Editing a minibinder against an HDOD domain-containing protein

The target is an HDOD domain-containing protein from Planctomycetota.

Target sequence: MAVSSIFRQPRKPKILRSELNQFIIMLRASDVSLIQFGQAIAKHPVVLKQILRTANSSLTGSAVEITEASHAVLFLGTNRVIFLLNTLPPEIIEEDLLSDGDSVVKKT

Starting binder: SKRLEEFAEAFFSYIKEMIKKGASEDKAISTLQKIQKNFAENQPESIKKEIKKLFEYFADKIREIYNQ

Folding the sequences together gives this model.
């Protein structure tokens, strides 16, 4: 198996709506670990990249580059990260489908 | 309390990266103060007091690391 996991992975879903909602719940909970959040969000590289880019764009030139989501939450605060998650482009969010095929009624 | 302890783990992970990149003690302390502001934002006053005490402890730990 030629697993070149260093390549960008374009064929996986970006992030499910239900997963995104769980991350927001985690950030609102007063007892969730930032390390645990960072490990979970790292499984979604497009979302991780957005979080890291936002955090680094707010750094001064003297700050160390932020490479982990747990560190990004330190600098942004949970409220700004929640705002970012709520404003992600719809193209990176996949709706949770209950059945395969072409069930159109689940949209309405 | 438990959230603050898990916060400390993430914080010292970042401080270790700063040390690896040659950041000065002054930069580490100013970074701590910046993070304290962001973490304390929108918290009740009683929680802000606990955060302040915790960050004084973090500052002491940073100074110990650099004094080695």
């Amino acid at each position: 198996m030629a697993v070149s996991s260093i390549f960008r992975q374009p064929r996986k879903p970006k992030i499910l709506r239900s997963e995104l909602n769980q991350f927001i719940i985690m950030l609102r909970a007063s007892d969730v670990s930032l390390i645990q959040f960072g490990q979970a969000i790292a499984k979604h590289p497009v979302v991780l990249k957005q979080i890291l880019r936002t955090a680094n764009s707010s750094l001064t030139g003297s700050a160390v580059e932020i490479t982990e989501a747990s560190h990004a939450v330190l600098f942004l605060g949970t409220n700004r990260v929640i705002f970012l998650l709520n404003t992600l482009p719809p193209e990176i969010i996949e709706e949770d489908l209950l059945s395969d095929g072409d069930s159109v009624v689940k949209k309405t | 309390s438990k959230r603050l302890e898990e916060f400390a783990e993430a914080f010292f992970s970042y401080i270790k990266e700063m040390i690896k990149k040659g950041a000065s003690e002054d930069k580490a302390i100013s970074t701590l103060q910046k993070i304290q502001k962001n973490f304390a934002e929108n918290q009740p006053e009683s929680i802000k007091k606990e955060i302040k005490k915790l960050f004084e402890y973090f500052a002491d730990k940073i100074r110990e690391i650099y004094n080695q």

All structures and binding outcomes here come from prediction rather than measurement.

1. The starting binder is our first working design, and its Phe7 rests against target Leu74. What is the effect of Phe7→Val on affinity? Result: Predicted affinity decreases, and the original is kept. The variant cannot be placed reliably on the target; valine is probably too short to replace the ring against leucine.

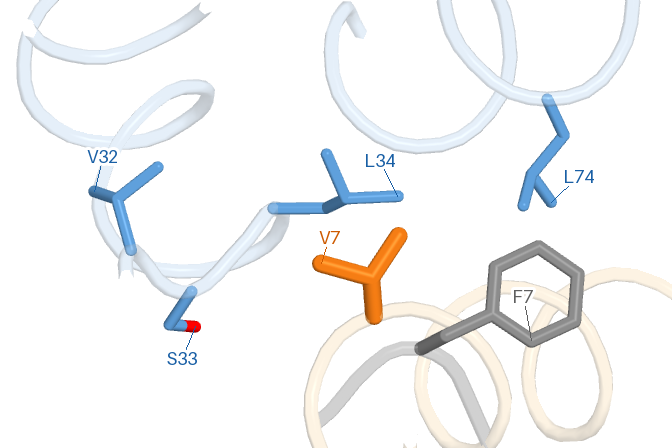
Phe7→Val overlaid on the earlier pose near target Leu34 and Leu74, with the old side chain gray, the new one orange and target residues blue. Dashes in these pictures mark polar contacts in a single prediction; the text goes by what most predictions agree on, which may be fewer bonds.

2. Binder Arg3 hydrogen-bonds to the backbone of target Ala29 and touches Ser30. How does Arg3→Ser change affinity? Result: It probably lowers it, by prediction, and Arg3 stays. No dependable binding arrangement emerges. Serine likely lacks the reach to donate hydrogen bonds to this target loop.

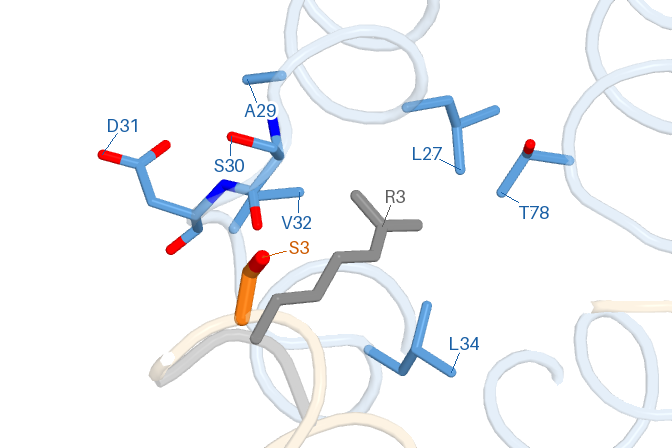
Arg3→Ser overlaid on the earlier pose near target Ala29 and Ser30.

3. Binder Tyr14 lies against target His71 and Phe75, hydrogen-bonds to the Val64 backbone, and bonds to His71 through its own backbone. Is Tyr14→Asp a help, a hindrance, or neither? Result: A predicted hindrance, so it is dropped. The variant's placement is uncertain. Aspartate presumably suffers by putting a charge where nonpolar surface covered the target.

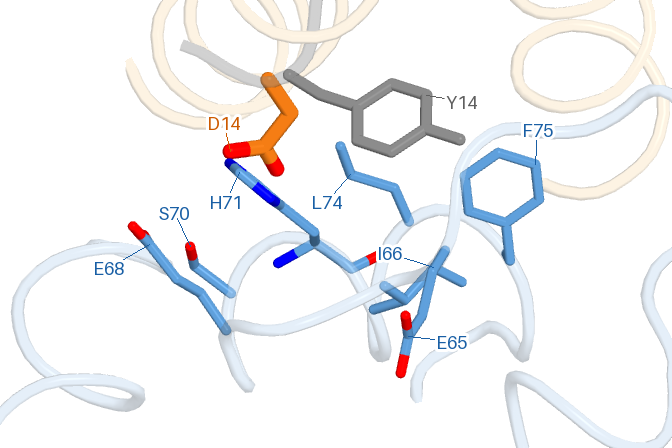
Tyr14→Asp overlaid on the earlier pose near target His71 and Phe75.

4. Binder Glu6 touches target Ser33, Phe7 touches Leu74, Lys34 grazes Thr60, and Asn38 hydrogen-bonds to the Phe75 backbone. Do Glu6→Lys, Phe7→Arg, Lys34→His and Asn38→Gly together cost us anything? Result: Yes, predicted binding weakens, and none is kept. No convincing complex forms. A charged arginine facing target Leu74 is a suspect, but the edits cannot be judged separately.

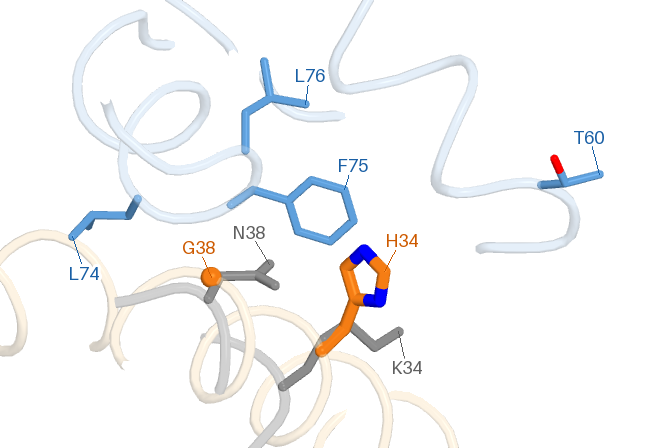
Lys34→His and Asn38→Gly near target Thr60, Phe75 and Leu76.

5. Binder Thr31 sits against target Phe75. Thr31→Ile would impair recognition: true? Result: Not true; predicted recognition improves, and this becomes the working design. Isoleucine keeps the contact and probably suits the aromatic ring better than a hydroxyl-bearing side chain. Binder Lys2, Phe11 and Tyr14 gain contacts with target Asp31, Leu74 and Ile66 respectively, though Tyr14 loses its bond to Val64.

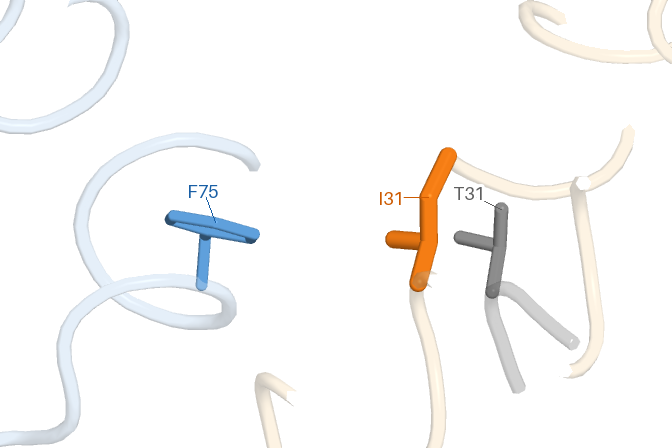
Thr31→Ile beside target Phe75.

6. Binder Glu6 now meets target Asp31 through Ser33; Tyr14 meets Ile66, His71 and Leu74; Lys21 meets Val64 and Glu65; and Asn38 meets Phe75, Leu76 and Arg80. What is the joint effect of Glu6→Met, Tyr14→Leu, Lys21→Trp and Asn38→Trp? Result: Predicted affinity decreases sharply, and the set is discarded. The model finds no trustworthy fit. The bulky tryptophans may crowd the interface, although no edit is isolated.

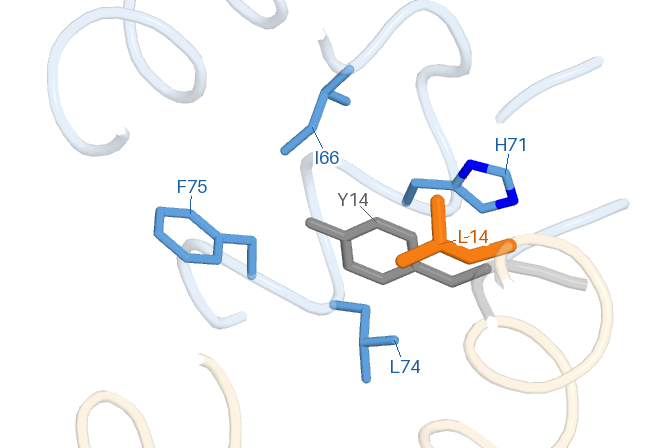
Tyr14→Leu near target Ile66, His71 and Leu74.

7. Binder Ile35 nestles against target Leu74 and Phe75. How does Ile35→Thr change affinity? Result: The prediction is a steep drop, so Ile35 stays. The binder's position becomes uncertain. With its present neighbours, the smaller, more polar threonine may leave this hydrophobic patch underfilled.

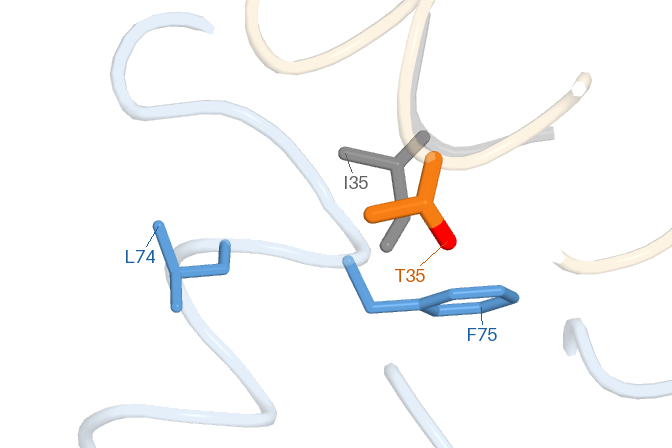
Ile35→Thr beside target Leu74 and Phe75.

8. Consider the same isoleucine, still against target Leu74 and Phe75. What is your verdict on Ile35→Phe? Result: A major hindrance to predicted binding, and it is set aside. Again no reliable complex appears. The rigid ring is probably too large, suggesting that hydrophobicity cannot make up for the wrong shape.

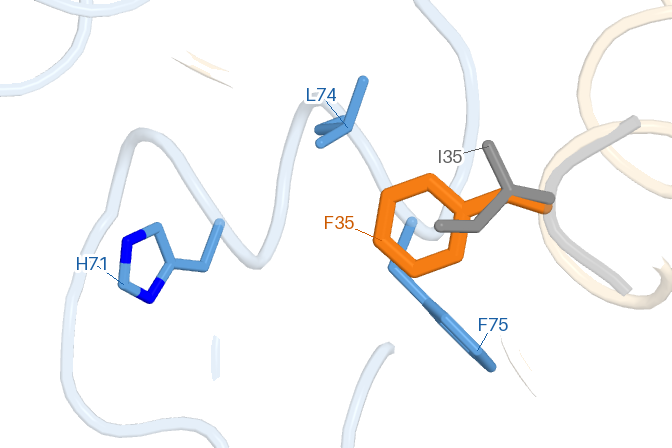
Ile35→Phe overlaid on the earlier pose near target Leu74 and Phe75.

9. Binder Lys21 touches target Val64 and hydrogen-bonds to the Glu65 backbone. Does Lys21→Gln cost us anything? Result: No, it gains predicted binding and joins the working design. Glutamine keeps both interactions and also lies against Glu65; a neutral amide may sit more comfortably on this loop. Binder Phe7 and Ile31 gain contacts with target Leu74 and Val64 respectively, while Asn38 loses Leu76 and Arg80.

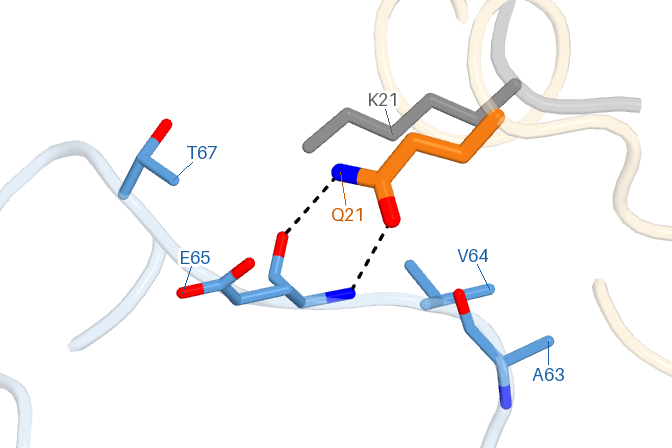
Lys21→Gln beside target Val64 and Glu65.

10. Binder Asn38 hydrogen-bonds to the backbone of target Phe75. Asn38→Gly would impair recognition: true? Result: Not true; predicted recognition stays about steady, and the working design keeps Asn38. Glycine makes no lasting target contact, while binder Glu6 picks up target Val32. The hydrogen bond appears dispensable.

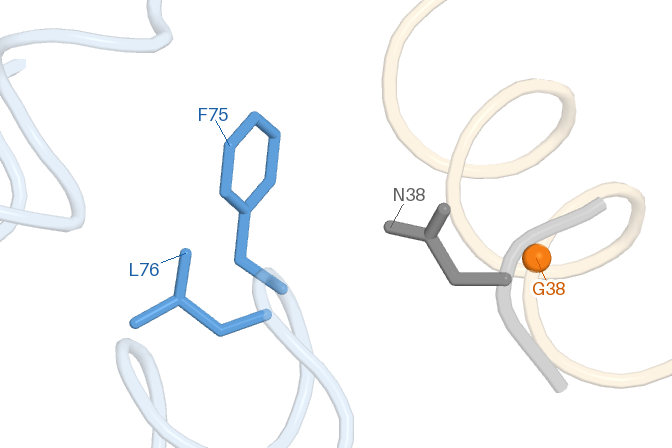
Asn38→Gly near target Phe75 and Leu76.

11. Start again from Asn38 and its bond to the target Phe75 backbone. What is the effect of Asn38→Tyr? Result: Predicted affinity decreases greatly, and the edit is dropped. The variant has no well-defined placement. Since glycine is tolerated, excess bulk is a likelier cause than the missing bond, which also fits the earlier variant containing Trp38.

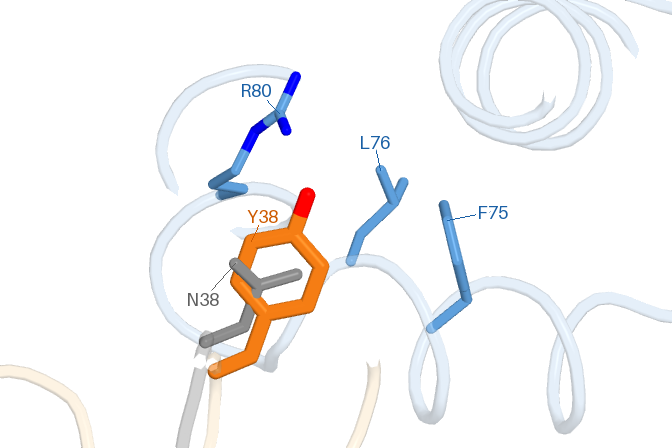
Asn38→Tyr near target Phe75, Leu76 and Arg80.

12. Binder Glu6 only brushes target Val32 in the working design. How does Glu6→Val change affinity? Result: It probably leaves predicted affinity unchanged, so Glu6 stays. Valine settles against target Asp31 and Val32, but nonpolar contact with this loop seems to earn little.

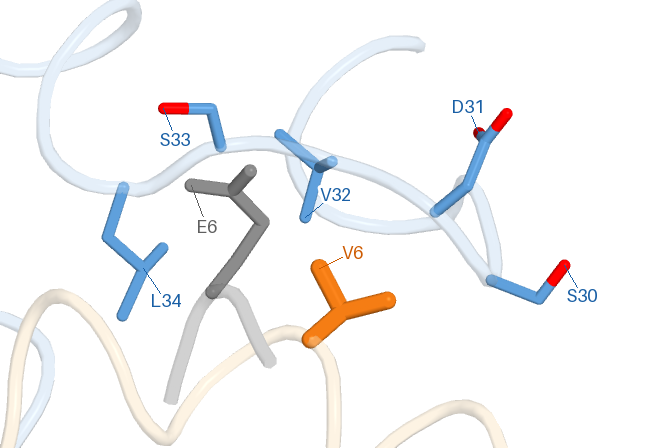
Glu6→Val beside target Asp31 and Val32.

13. Binder Ala10 touches target Leu34; Tyr14 meets Ile66, His71 and Leu74; Ile35 touches Phe75; and Asn42 has no lasting partner. Taken together, are Ala10→Ile, Tyr14→Leu, Ile35→Thr and Asn42→Ser a help, a hindrance, or neither? Result: A predicted help, and all enter the working design. Ile10 reaches target Ile35, Ser70, His71 and Leu74. Leu14 keeps only His71, including the backbone bond; Thr35 touches Leu74 and Phe75; and Ser42 hydrogen-bonds to Thr78. Binder Glu6 and Ile31 gain contacts, while Glu9, Glu17 and Gln21 lose some. Ile35→Thr alone was strongly unfavorable, so context matters. Perhaps the larger Ile10 fills space opened by smaller neighbours, but no single edit can take the credit.

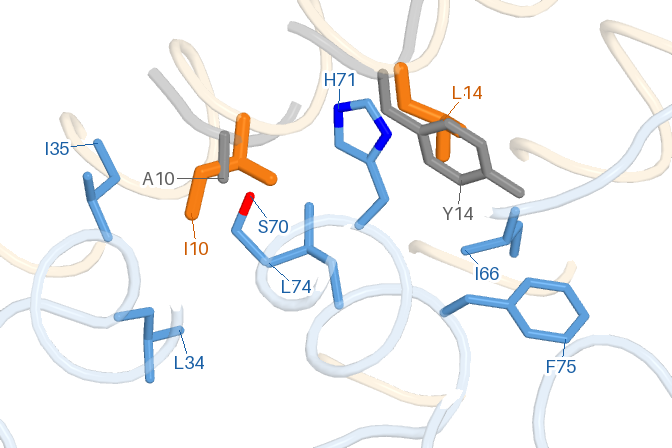
Ala10→Ile and Tyr14→Leu near target Ile35, Ser70, His71 and Leu74.

14. Binder Ile10 lies among target Ile35, Ser70, His71 and Leu74. Does Ile10→Met cost us anything? Result: Yes, some predicted binding is lost, and Ile10 stays. Methionine gains target Leu34 but gives up His71. A compact, branched side chain may fill this site better than a long, flexible one.

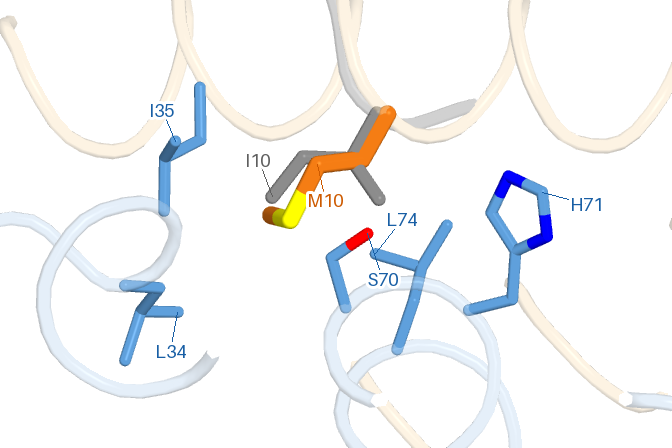
Ile10→Met among target Leu34, Ile35, Ser70, His71 and Leu74.

15. Binder Glu6 now lies along target Ser33, Leu34 and Ile35, hydrogen-bonding to the serine and to the backbone of the other two. Glu6→Asp would impair recognition: true? Result: Not true; predicted recognition improves, and the edit is adopted. Aspartate touches Ser33 and Leu34, keeping only the Leu34 backbone bond. Binder Lys2 gains target Asp31 and Ser33, Arg3 trades a backbone bond to Ser30 for one to Met26, and Asn38 loses Leu76. The shorter acid may seat the binder's first helix better, though its own contacts do not explain the gain.

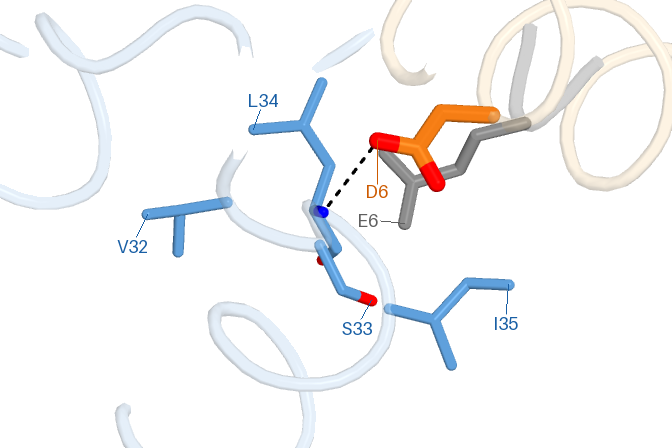
Glu6→Asp beside target Ser33, Leu34 and Ile35.

16. Binder Phe39 presses against target Leu34 and Leu74. What is the effect of Phe39→Met? Result: Predicted affinity decreases sharply, so Phe39 stays. Methionine holds neither leucine. Binder Lys2 loses target Asp31 and Ser33, and Arg3 loses its bond to Leu27, although Gln21 and Lys34 gain contacts. The broad ring probably bridges the leucines and steadies the neighbouring interface.

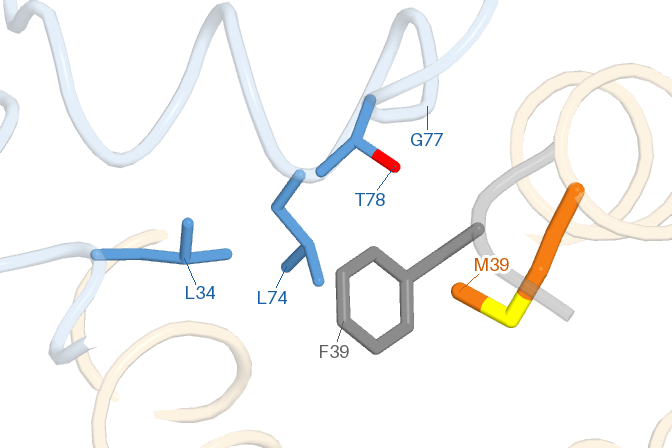
Phe39→Met near target Leu34 and Leu74.

17. Binder Asp26 has no persistent contact with the target. How does Asp26→Glu change affinity? Result: By prediction, it probably leaves it unchanged, and Asp26 is retained. Glutamate finds no partner either, as might be expected for a like-charged swap away from the interface.

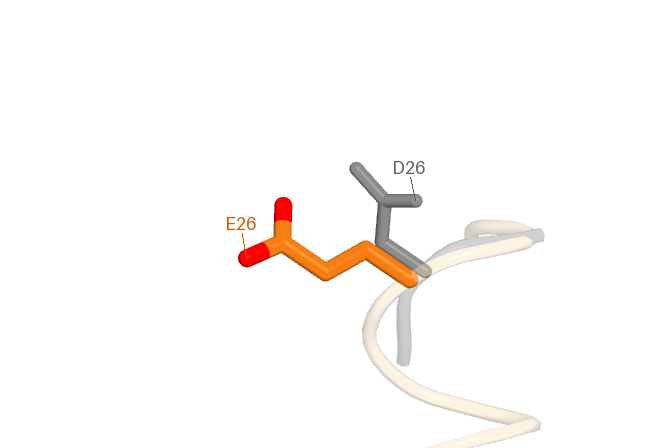
Asp26→Glu, with no target residue close enough to draw.

18. Binder Lys27 skims target Ser62 and Val64. Is Lys27→Glu a help, a hindrance, or neither? Result: Neither, really, in the prediction, so Lys27 remains. Glutamate hydrogen-bonds to target Ser62 and the Ala63 backbone, and binder Asn38 regains Leu76. Bonds at this edge may merely replace bonds to water.

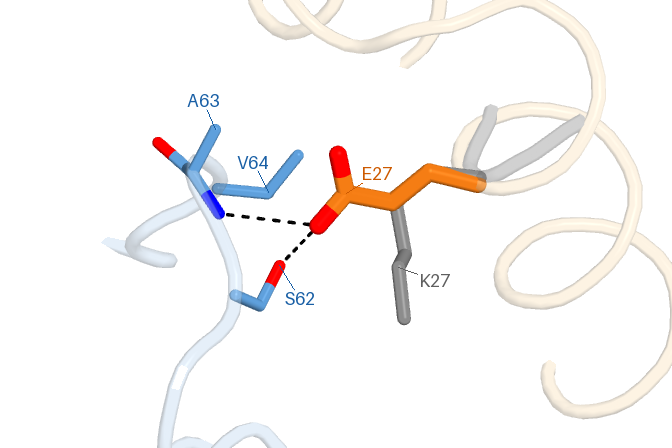
Lys27→Glu beside target Ser62, Ala63 and Val64.

The best design overall is variant 15, carrying Glu6→Asp, Ala10→Ile, Tyr14→Leu, Lys21→Gln, Thr31→Ile, Ile35→Thr and Asn42→Ser. It is predicted to bind far better than the starting binder, with a confidently modelled interface.

Final binder: SKRLEDFAEIFFSLIKEMIKQGASEDKAISILQKTQKNFAESQPESIKKEIKKLFEYFADKIREIYNQ

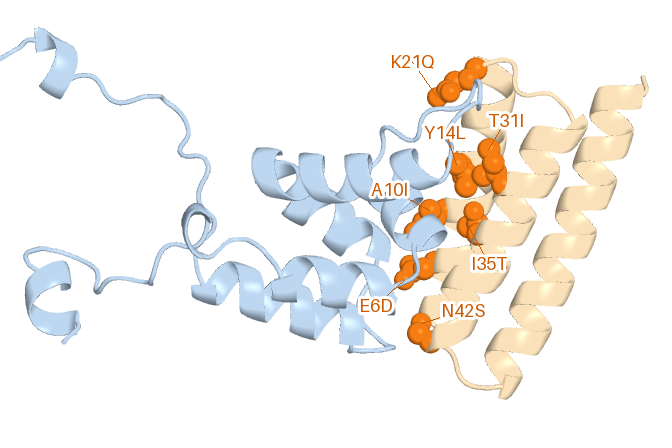
The final complex, with the target pale blue, the binder pale orange and the side chains that differ from the start as orange spheres.

What does this target want? The predictions favor closely fitted nonpolar cover for its Leu34, Leu74 and Phe75. On the binder, that means aromatic rings at 7 and 39 and branched isoleucines at 10 and 31. Leu14, against target His71, and Thr35 are favored in combination with Ile10 and Ser42, the last bonding to target Thr78.

Around this core, the predictions favor polar side chains of suitable length: Arg3 reaching the target backbone between Met26 and Val32, a short acid at 6 bonding to the Leu34 backbone, and Gln21 bonding to the Glu65 backbone. Binder Glu41 also forms a salt bridge with target Arg80, though it is untested by any edit.

The predictions disfavor shortening binder positions 3 or 7, aspartate at 14, methionine at 10 or 39, large rings at 35 or 38, and threonine at 35 without its companion edits. Extra contacts from Val6 or Glu27 bring no clear predicted gain.